Substitutions in an antibody Fv against a bacterial N-acetyltransferase

The target is a bacterial N-acetyltransferase: MKIFETQRLILRELKIEDISSLFQILNDKDTMSYYPSTYDISGVTKWIEKNMNSYRENGFGLWAVLLKKNNQFIGQCGISLQNINGKIVPEIGYHINKNFWNNGYATESAKACLEFGFKNLRLDEIFIHTYIKNIASQRIAEKIGMTKLYEYEKLLIAHNVKWNHVVYSKKC

The starting Fv, numbered sequentially along each chain: VH: QVQLVQSGAELKKPGSSVKVSCKASGYDFTSSPMNWVKQAPGQGLEWIGRIVVAISLTHYNQDFKDKATLTVDKSTNTAYMELSSLRSEDTAVYYCARLLKFSLADWGQGTLVTVSS VL: DIQMTQSPSTLSASVGDRVTITCKASENDYAAFSWYQQKPGKAPKLLIYGASNLQTGVPSRFSGSGSGTDFTLTISSLQPDDFATYYCGQIHRTITTFGQGTKVEVK

All complexes here are modelled, and the binding outcomes drawn from them are predictions, not measurements.

1. Heavy-chain L99A comes with light-chain D29E. Leu99 rests against target Glu57, and Asp29 forms a salt bridge with target Arg56. The pair is predicted to be roughly affinity-neutral, so the starting design remains the parent. Ala99 only grazes Glu57 and Glu29 loses Arg56, but heavy-chain Arg50 gains a salt bridge with Glu57, which may compensate.

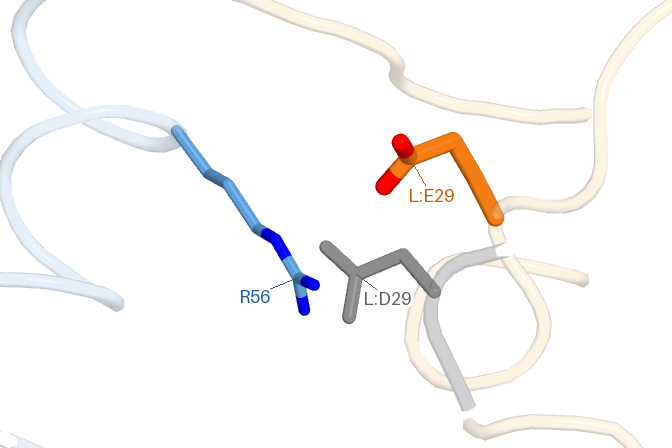
Light-chain D29E beside target Arg56, with the old side chain gray, the new one orange and target residues blue. Each close-up shows one of several predicted models, with close polar atoms joined by dashes; the discussion ignores those that don't recur across predictions.

2. This variant carries heavy-chain T30V and A54D. Thr30 has no lasting contact, while Ala54 sits against target Ile88. In the model, the pair seems to hurt binding badly and is dropped. No reliable complex emerges. A carboxylate is probably a poor neighbor for the nonpolar Ile88.

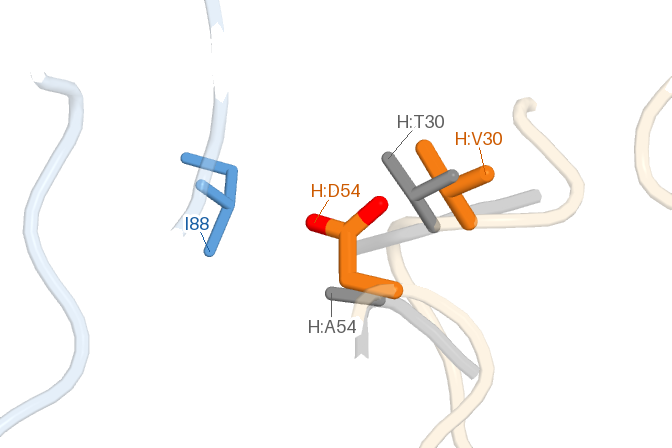
Heavy-chain A54D and T30V with target Ile88.

3. Heavy-chain P33N and K101Q alter CDR-H1 and CDR-H3. Pro33 lies against target Glu57, and Lys101 has no regular partner. In silico, affinity improves, and this variant becomes the parent. Asn33 hydrogen-bonds to the Glu57 backbone and to target Asn58, while Gln101 brushes Glu57. The backbone of heavy-chain Phe102 also bonds to Glu57. Asparagine's amide can donate and accept hydrogen bonds, as proline's ring cannot, which plausibly explains the gain.

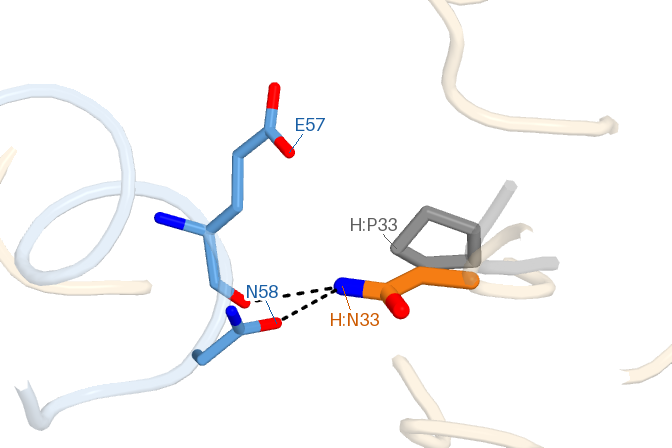
Heavy-chain P33N with target Glu57 and Asn58.

4. Heavy-chain L57G is paired with light-chain A32M. Leu57 nestles against target Phe60 and Leu121, and Ala32 skims target Arg56. The pair makes predicted binding much weaker, so the parent stays. Gly57 holds no contact, heavy-chain Ile55 loses target Leu81, and Met32 still only skims Arg56. Lost hydrophobic packing is the likely cost.

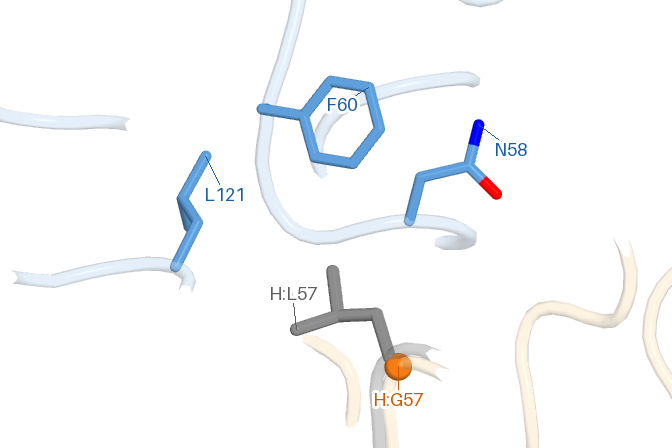
Heavy-chain L57G with target Asn58, Phe60 and Leu121.

5. Heavy-chain L57Y, at the same hydrophobic patch, comes with light-chain T94H. Thr94 shares a backbone-to-backbone hydrogen bond with target Arg56. The computed verdict is a severely impaired binder, which is set aside. The model finds no dependable placement. Tyrosine may crowd the patch, or histidine may disturb the CDR-L3 backbone.

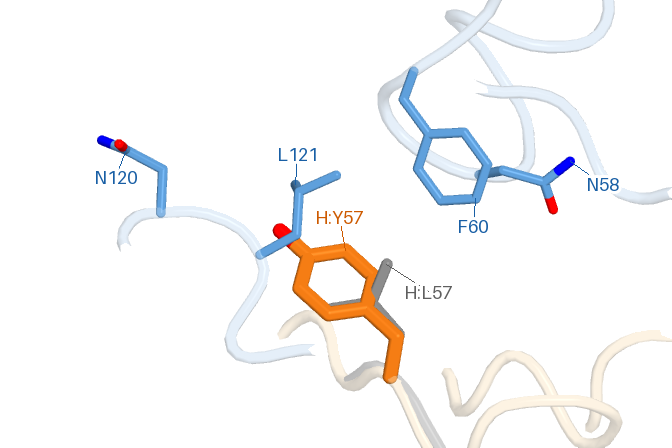
Heavy-chain L57Y with target Asn58, Phe60 and Leu121.

6. This variant combines heavy-chain S31V and L57W. Ser31 has no stable contact, whereas Leu57 meets target Phe60 and Leu121. The pair is predicted to be strongly affinity-reducing and is not kept. Again the binding geometry is uncertain. Alongside the glycine and tyrosine variants, this suggests that the patch needs a side chain of about leucine's size.

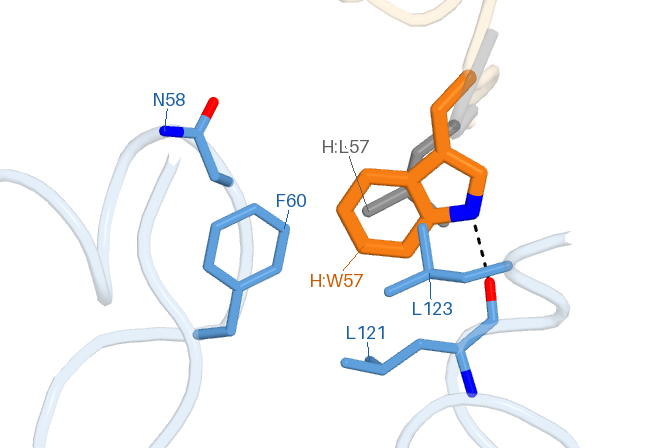
Heavy-chain L57W with target Phe60, Leu121 and Leu123.

7. Heavy-chain N33Q and R50Y are made together. Asn33 hydrogen-bonds to target Glu57 and Asn58, and Arg50 lightly touches target Arg56 and Glu57. The pair seems to hurt modelled binding greatly, and the parent stands. No convincing complex forms. Glutamine's extra methylene may carry the amide past its partners, or the tyrosine ring may not fit.

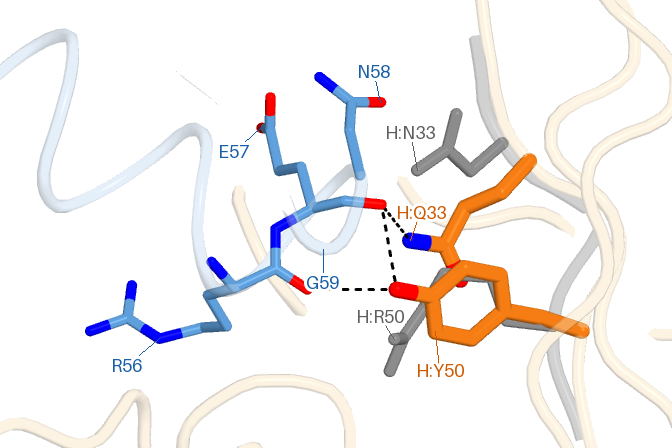
Heavy-chain R50Y and N33Q with target Arg56, Glu57 and Asn58.

8. Heavy-chain R50N accompanies light-chain S52T. Arg50 is at the fringe of target Arg56 and Glu57, and Ser52 has no consistent contact. In silico, affinity rises above the parent's, and both substitutions are carried forward. Neither new residue engages the target. Elsewhere, heavy-chain Leu57 and Phe102 gain packing with target Leu123 and Arg56 respectively, and light-chain Thr94 with target Asn58, while some hydrogen bonds lapse. Removing a long cation near Arg56 may let the loops settle, but the contacts give no clear explanation.

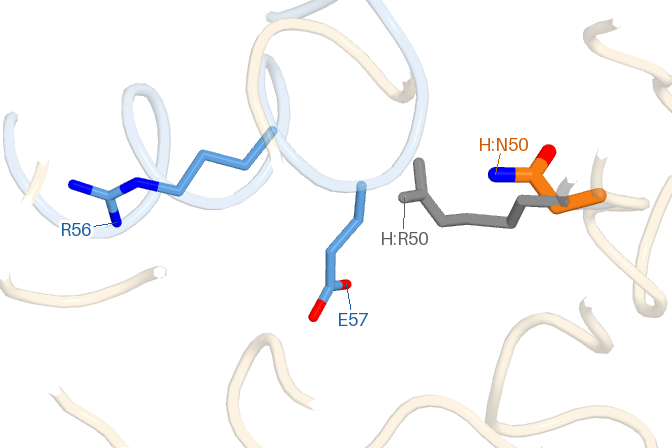
Heavy-chain R50N with target Arg56 and Glu57.

9. Heavy-chain F102S is paired with light-chain I95V. Phe102 leans on target Asn53, Arg56 and Glu57, while Ile95 has no lasting contact. The pair makes predicted binding stronger, giving a new parent. Ser102 hydrogen-bonds to Asn53 and Glu57, and its backbone also bonds to Glu57. Heavy-chain Asn33 recovers its bond to target Asn58, and light-chain Ile91 returns to Arg56. Val95 makes no contact, so the likelier cause is that a small hydroxyl suits this polar helix better than a phenyl ring.

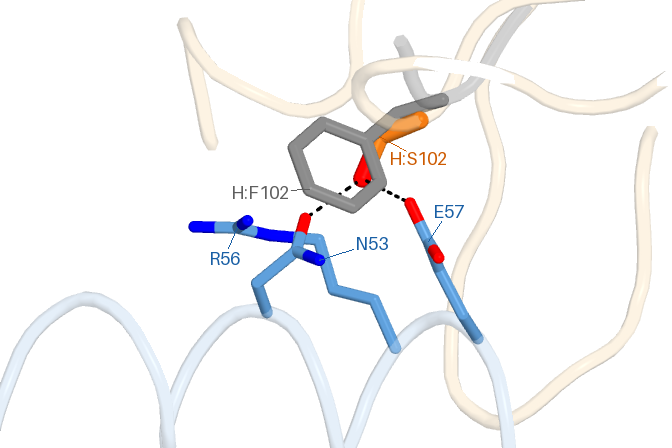
Heavy-chain F102S with target Asn53, Arg56 and Glu57.

10. Heavy-chain L57P comes with light-chain R93E. Leu57 now lightly touches target Asn58, Phe60, Leu121 and Leu123. Arg93 lies against target Met1 and forms a salt bridge with target Glu13. The computed verdict is a greatly impaired binder, so neither substitution is kept. Pro57 retains only Leu123. Glu93 keeps Met1 but puts a negative charge near Glu13, probably turning attraction into repulsion.

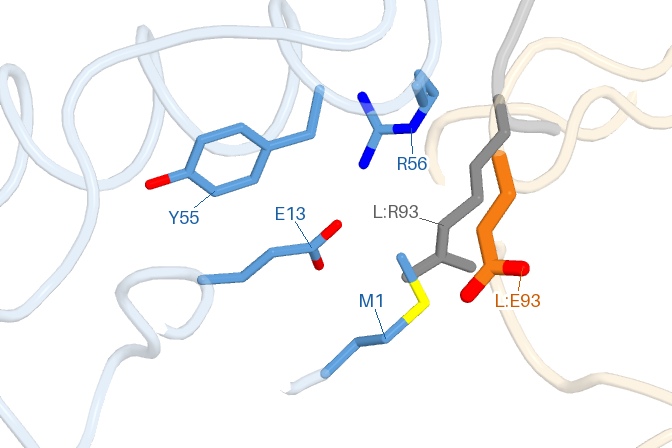
Light-chain R93E with target Met1 and Glu13.

11. Heavy-chain I55T and L57D both lie in CDR-H2. Ile55 contacts target Leu81, and Leu57 borders the patch around target Phe60. The pair is predicted to be sharply affinity-reducing and is discarded. The model cannot place the Fv with confidence. Polar groups would shed water here with little to bond to, a likely penalty.

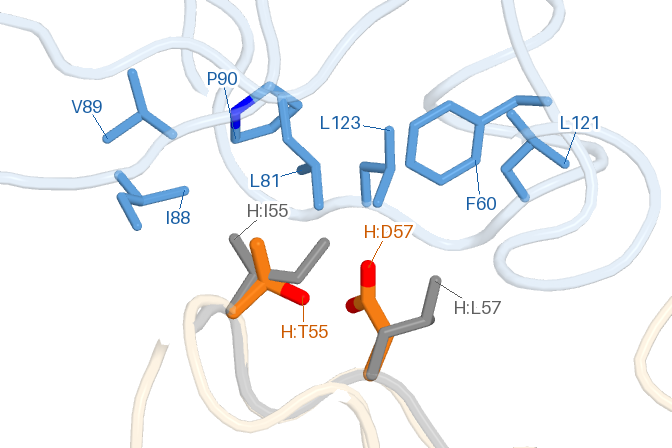
Heavy-chain I55T and L57D, laid onto the parent's pose, with target Phe60, Leu81, Leu121 and Leu123.

12. Heavy-chain T30V returns, now with heavy-chain S32Y. Thr30 grazes target Ile88, and Ser32 has no regular contact. The pair seems to matter little for predicted binding, and the parent is retained. Val30 also grazes Ile88, and Tyr32 finds no partner. Tolerance of T30V here points to A54D as the problem in variant 2, although the parent differs.

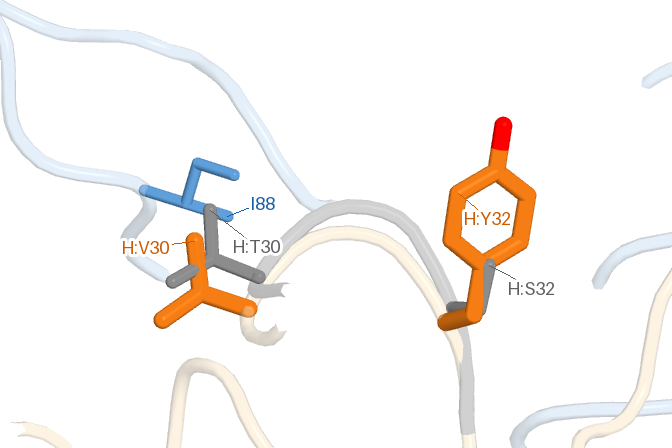
Heavy-chain T30V and S32Y with target Ile88.

13. This variant combines light-chain D29Y and R93E. Asp29 and Arg93 form salt bridges with target Arg56 and Glu13 respectively. In silico, affinity falls far below the parent's, and the pair is dropped. Tyr29 holds no contact, and Glu93 only brushes target Met1 and Arg56. Losing both charge pairs probably accounts for the decline.

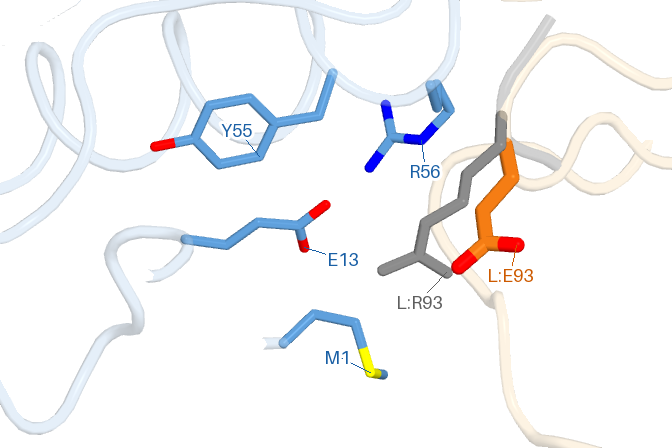
Light-chain R93E with target Met1, Glu13 and Arg56.

14. Heavy-chain V52S accompanies light-chain R93D. Val52 skims target Asn58 and Leu81, while Arg93 engages target Met1 and Glu13. The pair makes predicted binding much weaker, so the parent stays. No trustworthy complex results. Like glutamate, aspartate cannot form a salt bridge with Glu13, though Ser52 may share the blame.

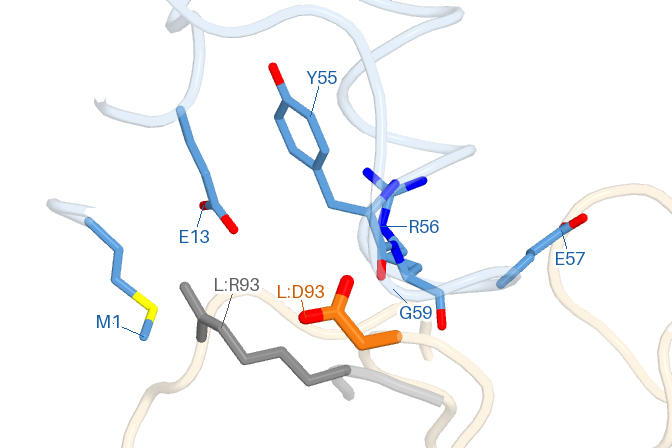
Light-chain R93D, laid onto the parent's pose, with target Met1 and Glu13.

15. Heavy-chain A54W and light-chain A31W each enlarge an alanine. Ala54 meets target Ile88, and Ala31 just reaches target Arg56. The computed verdict is a heavily impaired binder, which is not carried forward. Yet Trp54 still contacts Ile88, Trp31 presses against Arg56, and neighboring packing increases. The contacts do not explain the loss, though the bulky rings might strain the fit.

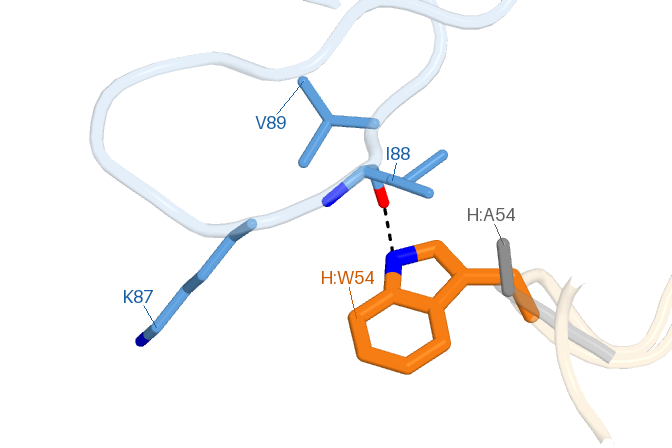
Heavy-chain A54W with target Lys87, Ile88 and Val89.

16. Heavy-chain L99H is paired with light-chain R93K. Leu99 lies against target Glu57, and Arg93 contacts target Met1 and Glu13. The pair is predicted to be affinity-reducing, and the parent is kept. His99 preserves the Glu57 contact and Lys93 keeps Met1, but the Glu13 salt bridge disappears. Positive charge alone may be insufficient without arginine's reach and broad guanidinium group.

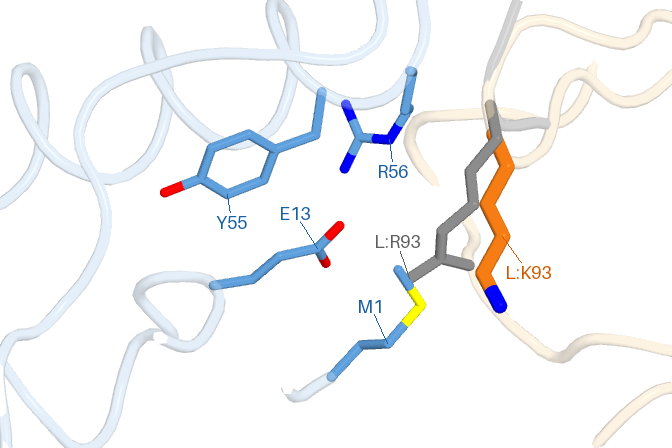
Light-chain R93K with target Met1 and Glu13.

17. Heavy-chain S102T comes with light-chain R93F. Ser102 hydrogen-bonds to target Asn53 and Glu57, and Arg93 pairs with target Glu13. These substitutions seem to hurt modelled binding severely and are dropped. The placement of the Fv becomes unreliable. Phenylalanine cannot form the salt bridge, and threonine's methyl group may crowd the polar site.

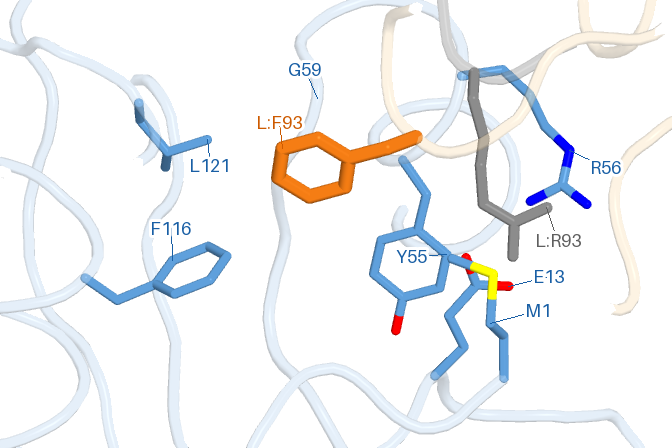
Light-chain R93F with target Met1, Glu13 and Tyr55.

The best design overall is variant 9, which carries heavy-chain P33N, R50N, K101Q and F102S and light-chain S52T and I95V. It has a confidently modelled interface and is predicted to bind far better than the starting Fv.

Its sequence is: VH: QVQLVQSGAELKKPGSSVKVSCKASGYDFTSSNMNWVKQAPGQGLEWIGNIVVAISLTHYNQDFKDKATLTVDKSTNTAYMELSSLRSEDTAVYYCARLLQSSLADWGQGTLVTVSS VL: DIQMTQSPSTLSASVGDRVTITCKASENDYAAFSWYQQKPGKAPKLLIYGATNLQTGVPSRFSGSGSGTDFTLTISSLQPDDFATYYCGQIHRTVTTFGQGTKVEVK

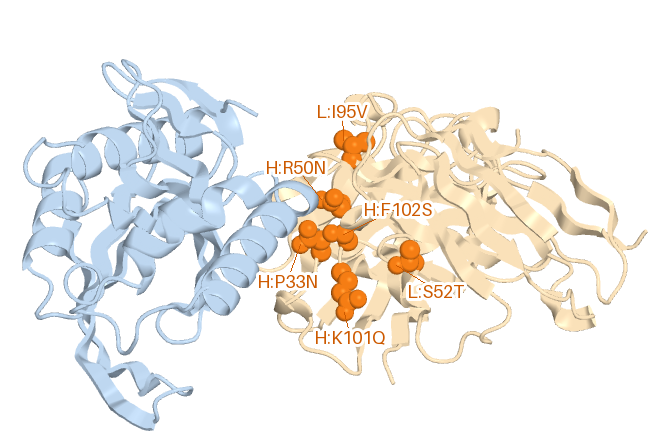
The final complex, with the target pale blue, the binder pale orange and side chains that differ from the start as orange spheres.

Because substitutions came in pairs, preferences at single positions are inferences. At the target's polar stretch from Asn53 to Asn58, the predictions favor short hydrogen-bonding side chains, heavy-chain Asn33 and Ser102. Heavy-chain Leu99 and His59 add packing, and light-chain Thr94 supplies a backbone bond to target Arg56.

Against target Ile88, Leu81 and the Phe60 patch, they favor modest aliphatic residues, respectively heavy-chain Ala54, Ile55 and Leu57. They also favor complementary charges, above all light-chain Arg93 facing target Glu13. Light-chain Asp29 pairs with target Arg56, although one variant loses that bridge with little net change.

The predictions argue against replacing light-chain Arg93, even with lysine, and against acids or large aromatics at heavy-chain positions 54 and 57. Glycine and proline at heavy-chain 57 are also disfavored.